# Editing a minibinder against Mesoplasma TsaE

A phenylalanine sits on a loop of TsaE, a tRNA threonylcarbamoyladenosine biosynthesis protein from Mesoplasma, just ahead of a strand with backbone available for pairing. The starting design, a 69-residue minibinder, sets its first helix against that ring and its second strand along the target's strand. Every structure and outcome here is computed; no binding has been measured.

Target sequence: MVKSKLLLNQELLSQKQSKKKQLNQLQNQQLKNQRLIKMRKEVELASLEDTKKLAKELVKLAKPGVFFLMSGYLGAGKTTLTKSLLKELGVEESVTSPTFVIMNQYDNGSLNINHMDAYRLTKNDDLYLYLETPEQDFNIIEWYDNVDFDYDNYKNYKINITKTGDTTRLVTIESRD

Starting binder: MKNKYKVIKVEVVIDAKDAEEARKKVFEEARRLAKELGLSEDVRVLIRRKYERNGKVLFMIIYADPKEE

In the discussion, residues numbered up to 69 are the binder's, and higher numbers are the target's. Each mutant is built on, and compared with, the best design so far.

## Lys2Asp, Asn3Ser, Asp42Glu, Arg44Asp

In the binder's loops, Lys2 hydrogen-bonds to the backbone of Lys123, Asp125 and Asp148, Asn3 to Asn124, and Asp42 grazes Arg120. Arg44, on the second strand, lies against Ile102, Leu121 and Tyr130 and salt-bridges Asp125. Model output for these edits: greatly impaired binding, with no reliable placement. Bringing acids toward Asp125 may cause repulsion.

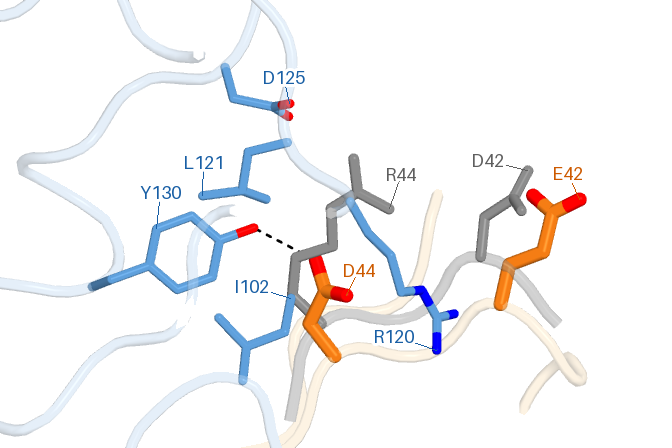
Arg44Asp and Asp42Glu near Arg120 and Asp125, with old side chains gray, new ones orange and target residues blue. These views use one predicted model apiece and draw its polar contacts as dashes; only those that persist from model to model count as bonds in the text.

## Glu20His, Arg44Leu, Ile47Phe

Helix residue Glu20 hydrogen-bonds to Ser94, Arg44 pairs with Asp125, and second-strand Ile47 rests on Val101. Here's what these edits do in the model: they lower affinity sharply. The binder cannot be placed with confidence. Leucine offers Asp125 no charge, and phenylalanine may crowd the paired strands.

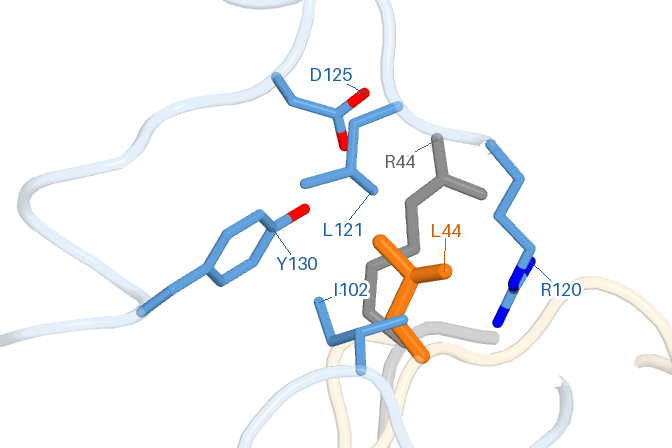
Arg44Leu overlaid on the earlier pose, with Ile102, Leu121, Asp125 and Tyr130.

## Lys2Tyr, Arg31Lys, Ala34Ser

Lys2 bonds to target backbone, while on the helix Arg31 leans on Phe100 and Ala34 skims it. The predicted effect on binding is strongly detrimental. Tyr2 settles on Leu129, and Lys31 and Ser34 both touch Phe100. Hydrogen bonds from Tyr5 to Tyr130 and Arg48 to Leu131 disappear, which may explain the loss.

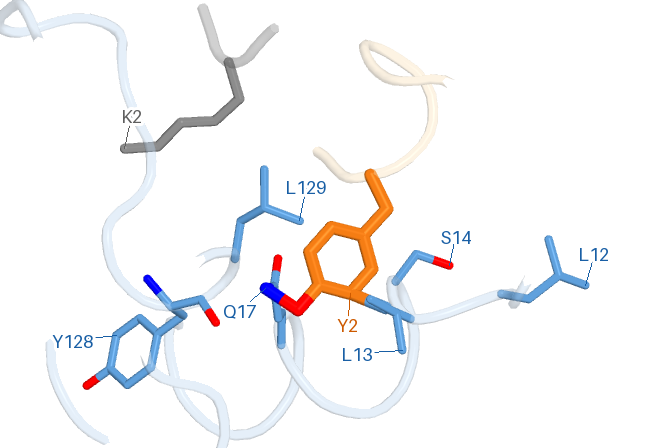
Lys2Tyr, with the old binder overlaid on the new pose, near the target's Leu12, Tyr128 and Leu129.

## Asn3Ser, Arg44Lys, Arg48Ser, Arg49Met

Asn3 touches Asn124. Along the second strand, Arg44, Arg48 and Arg49 salt-bridge Asp125, Glu132 and Glu93 respectively, and Arg48 also bonds to the backbone of Tyr130 and Leu131. The model reports severely impaired binding and finds no dependable pose. Stripping so much charge from the strand is a plausible cause.

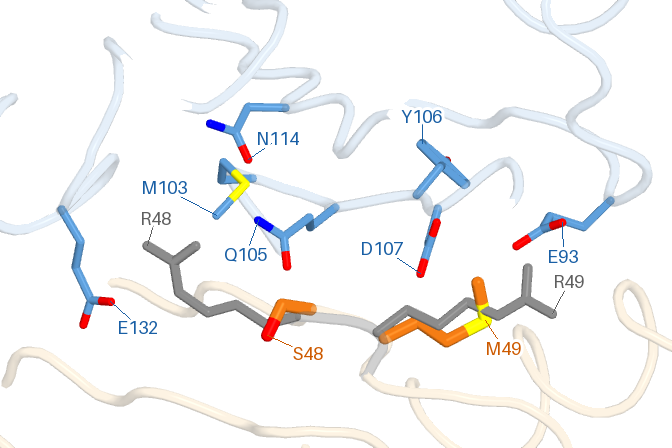
Arg48Ser and Arg49Met overlaid on the earlier pose, with Glu93, Gln105 and Glu132.

## Phe27Asn, Glu28Ala, Arg49Pro

On the helix, Phe27 contacts Pro98 and Asn104, and Glu28 has no steady partner. Arg49 pairs with Glu93. In the model, these edits raise affinity, and the mutant becomes the best design so far. The pose shifts: Pro49 meets Gln105, Asn27 only brushes the target, and Ala34 and Val43 close on Phe100. Removing the bulky ring may allow a better seating, despite lost salt bridges.

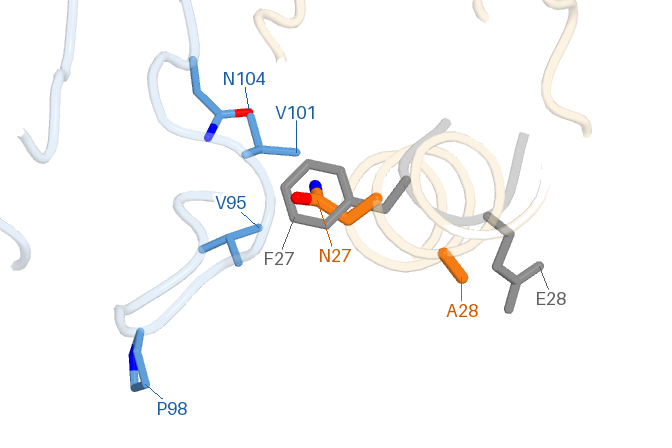
Phe27Asn and Glu28Ala, with Val95, Pro98, Val101 and Asn104.

## Ala19Lys, Glu20Asn, Arg48Thr

Helix residues Ala19 and Glu20 rest on Glu93, while Arg48 reaches Gln105, Tyr130 and Glu132. The computed effect on binding is highly unfavorable. Lys19 and Asn20 stay on Glu93, and Asn20 bonds to Ser94's backbone, but Thr48 keeps only Gln105. Being short and neutral, threonine probably cannot replace arginine's links to Tyr130 and Glu132.

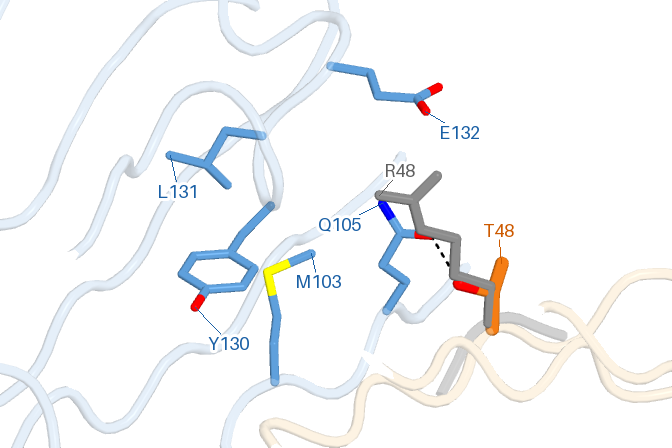
Arg48Thr, with Gln105, Tyr130, Leu131 and Glu132.

## Tyr5Ala, Glu20Ser, Arg31Glu, Val43Ile

First-strand Tyr5 covers Leu129 and hydrogen-bonds to Asp125, Asp126 and Tyr130. Glu20 touches Glu93, and Arg31 and loop residue Val43 touch Phe100. Model output: essentially unaltered binding, so the edits are not kept. Ala5 loses contact, while the other new residues retain their partners. Fresh contacts, Val7 on Leu129 and Ala64 on Tyr130, may compensate.

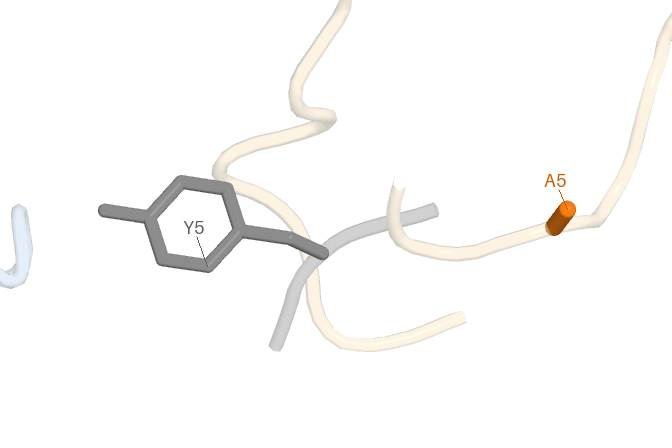
Tyr5Ala, with the old binder overlaid on the new pose and no target residue close enough to draw.

## Lys2Ser, Tyr5Phe, Ala19Lys, Leu46Met

Lys2 and Tyr5 hydrogen-bond around Asp125, Ala19 touches Glu93, and second-strand Leu46 sits on Met103 and Tyr130. Here's what the edits are predicted to do: raise affinity. This mutant is now the best design so far. Met46 additionally reaches Ile102, Phe5 lies on Asp125 and Leu129, Lys19 stays on Glu93, and Ser2 nearly lets go. Flexible methionine may fill the hydrophobic patch better, though its share is not isolated.

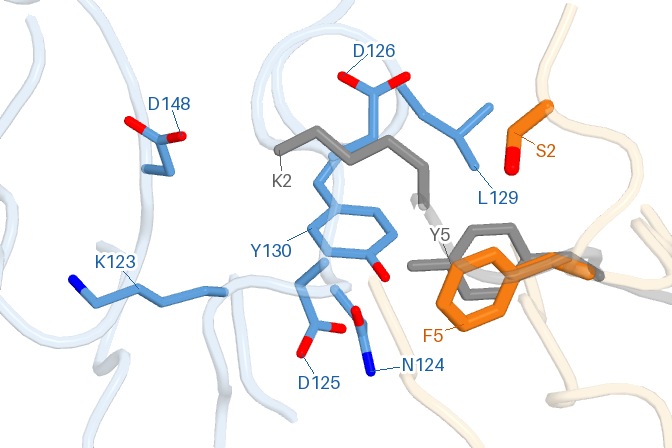
Tyr5Phe and Lys2Ser, with Asp125, Asp126, Leu129 and Tyr130.

## Lys4His, Phe5Trp, Arg44Glu

Loop residue Lys4 grazes Asn124, Phe5 covers Asp125 and Leu129, and Arg44 salt-bridges Asp125. The modelled effect on binding is very damaging, leaving no trustworthy pose. Glutamate would repel Asp125, and tryptophan's bulk may add to the trouble.

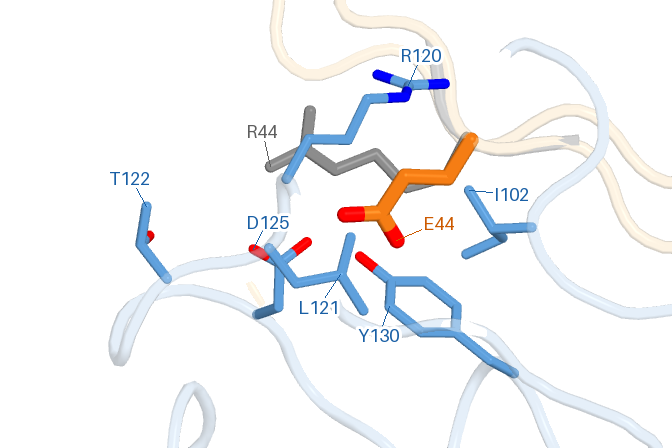
Arg44Glu overlaid on the earlier pose, with Arg120, Asp125 and Tyr130.

## Asn27Glu, Glu41Phe, Arg44Ser

Asn27 skims Val101 and Asn104, loop residue Glu41 has no steady contact, and Arg44 spans Ile102, Leu121, Asp125 and Tyr130. The model indicates much weaker binding. Ser44 retains only Ile102, while Glu27 and Phe41 add next to nothing. Since even lysine at 44 appears in a losing mutant, the site may need arginine's reach and broad tip as well as its charge.

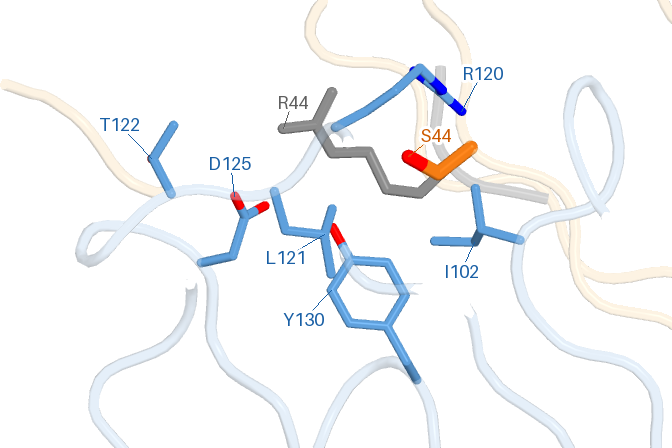
Arg44Ser, with Ile102, Leu121, Asp125 and Tyr130.

## Ala34Ile, Val43Phe, Ile47Gln, Arg48Glu

Ala34 and Val43 flank Phe100, Ile47 rests on Val101, and Arg48 pairs with Glu132. In the prediction, these edits cut affinity steeply, and the binder's position becomes uncertain. Glu48 would face a like charge, and the larger side chains may crowd Phe100.

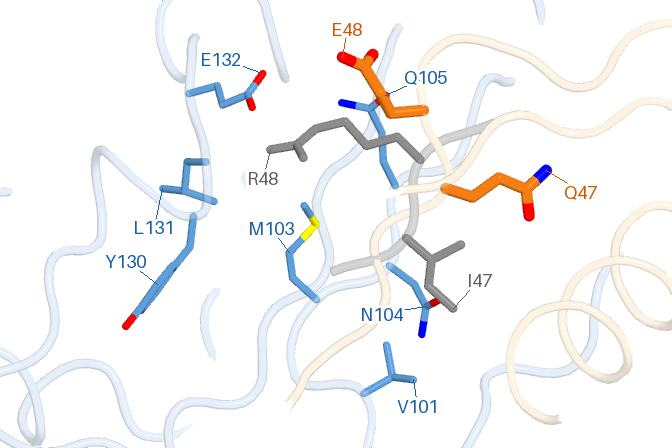
Arg48Glu and Ile47Gln overlaid on the earlier pose, with Val101, Gln105 and Glu132.

## Glu20Gln, Arg44Glu, Ile47Leu, Pro49Asp

Glu20 bonds to Ser94, Arg44 pairs with Asp125, Ile47 touches Val101, and Pro49 touches Gln105. The expected effect on binding is strongly negative, with no credible pose. Arg44Glu recurs among different companions with the same result, which points toward the charge reversal.

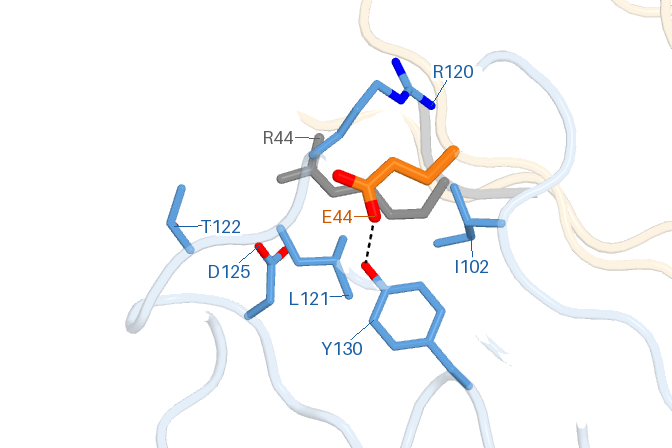
Arg44Glu, with Ile102, Arg120, Leu121 and Asp125.

## Lys19His, Glu20Asn, Ala30Phe, Val45Ile

On the helix, Lys19 touches Glu93, Glu20 bonds to Ser94, and Ala30 grazes Phe100. Second-strand Val45 contacts Phe100 and Val101. Model output: greatly reduced binding. His19 and Asn20 bond to the backbone of Gly90 and Glu92. Phe30 and Ile45 both rest on Val101 rather than Phe100, and first-strand contacts with Asp125, Leu129 and Glu132 vanish. The added bulk may tilt the binder.

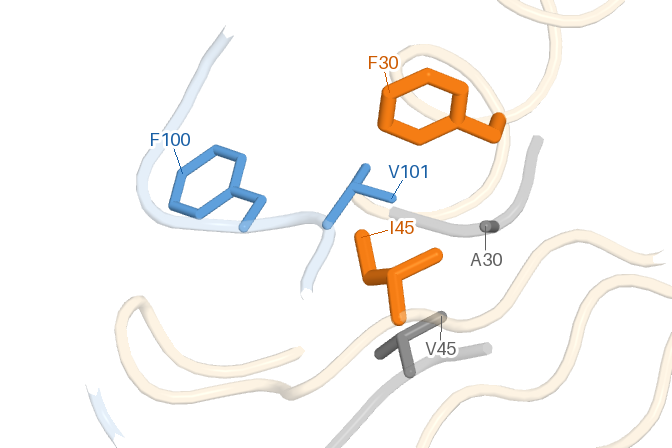
Val45Ile and Ala30Phe, with Phe100 and Val101.

## Glu20Lys, Arg23Met, Met60Arg, Ile62Thr

Glu20 bonds to Ser94. Its helix neighbor Arg23 salt-bridges Glu93, bonds to Asn104 and Gln105, and lies on Tyr106. Third-strand Met60 and Ile62 have no steady partners. Here's what the model makes of these edits: they raise affinity, giving a new best design so far. Met23 nestles against Glu93, Asn104 and Tyr106, Lys20 meets Glu93, and Arg60 and Thr62 brush Glu132. Nonpolar packing may suffice at 23, with new positive charges complementing the nearby glutamates.

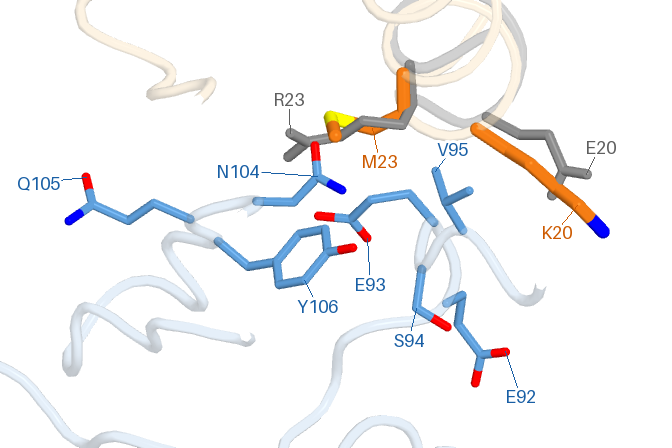
Arg23Met and Glu20Lys, with Glu93, Ser94, Asn104 and Tyr106.

## Lys19Ala, Val43Arg, Ile47Leu, Arg48Lys

Lys19 touches Glu93, Val43 Phe100, and Ile47 Val101. Arg48 binds Glu132 and the backbone of Tyr130 and Leu131. The predicted effect on binding is severely detrimental. Ala19 loses Glu93, and Lys48 keeps the salt bridge but drops the bond to Tyr130. Arg43 and Leu47 preserve their contacts. These modest changes do not fully explain so large a fall.

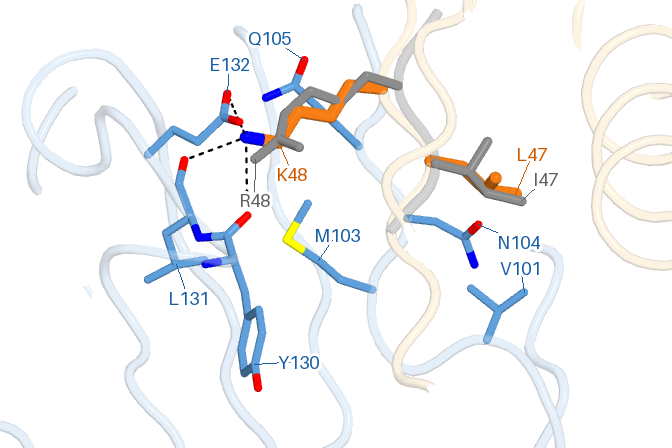
Arg48Lys and Ile47Leu, with Val101, Tyr130, Leu131 and Glu132.

## Lys4Arg, Lys9Glu, Val43Ile, Met46Ile

Lys4 grazes Asn124, first-strand Lys9 salt-bridges Glu132, Val43 touches Phe100 and bonds through its backbone to Arg120, and Met46 covers Ile102, Met103 and Tyr130. The model shows heavily impaired binding. Ile46 keeps its partners, but Arg4 loses contact, Ile43 loses the Arg120 bond, and Glu9 confronts Glu132. Repulsion there is the likeliest cause, as Val43Ile appears earlier in a neutral mutant.

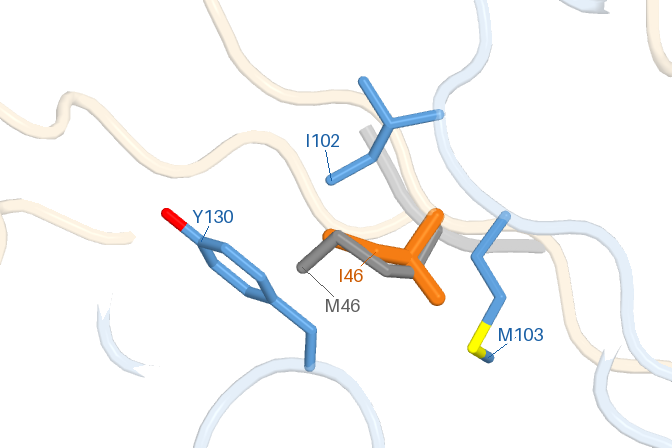
Met46Ile, with Ile102, Met103 and Tyr130.

## Lys24Ala, Glu41Asp, Leu58Lys

Lys24 on the helix and Leu58 on the third strand make no steady contact, and Glu41 just reaches Arg120. In the model, these edits leave affinity about the same, and they are not kept. The new residues remain equally peripheral, which probably explains the tolerance.

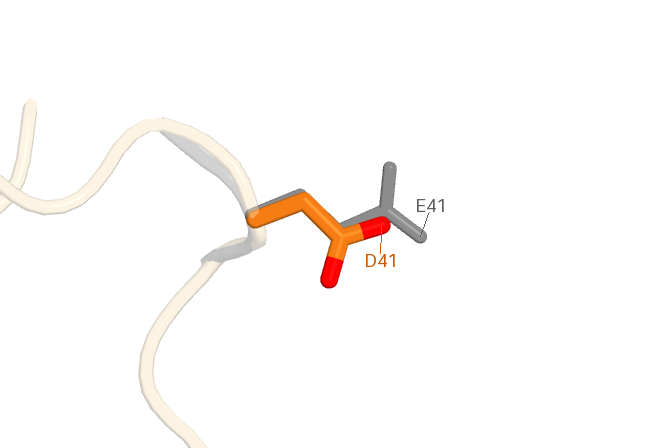
Glu41Asp, with no target residue close enough to draw.

## What the target wants

The best design overall is the mutant that introduces Glu20Lys, Arg23Met, Met60Arg and Ile62Thr. It also carries Phe27Asn, Glu28Ala, Arg49Pro, Lys2Ser, Tyr5Phe, Ala19Lys and Leu46Met. It is predicted to bind far better than the start, with a confidently modelled interface.

Final binder: MSNKFKVIKVEVVIDAKDKKEAMKKVNAEARRLAKELGLSEDVRVMIRPKYERNGKVLFRITYADPKEE

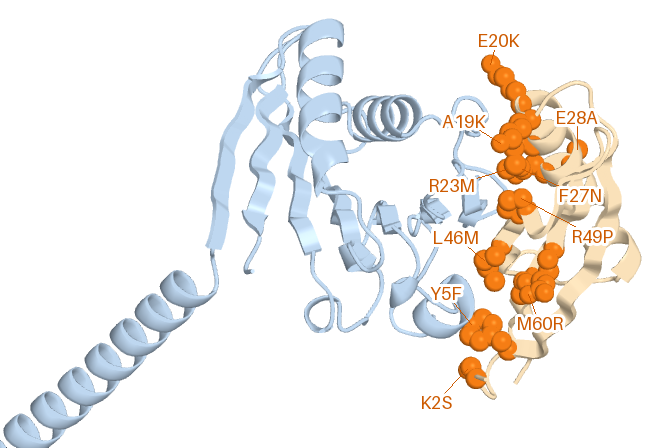
The final complex, with the target pale blue, the binder pale orange and side chains that differ from the start as orange spheres.

The predictions favor a binder strand, residues 45 to 47, paired with the target's backbone from Ile102 to Gln105. Val45 and Ile47 supply compact hydrophobic contact with Val101, while Met46 covers Ile102, Met103 and Tyr130. Arginines flank this core, Arg44 toward Asp125 and Arg48 toward Glu132, where Lys9 joins it. Every mutant replacing either arginine fares far worse, although none changes it alone.

Around Phe100, the predictions favor small residues at 30 and 34 and valine or isoleucine at 43. Near Glu93, they favor lysines at 19 and 20, with Met23 reaching Tyr106. Positions 24, 41 and 58 appear permissive. The changes to avoid, on these predictions, are acids facing Asp125 or Glu132, shorter side chains at 44 or 48, and added bulk beside Phe100.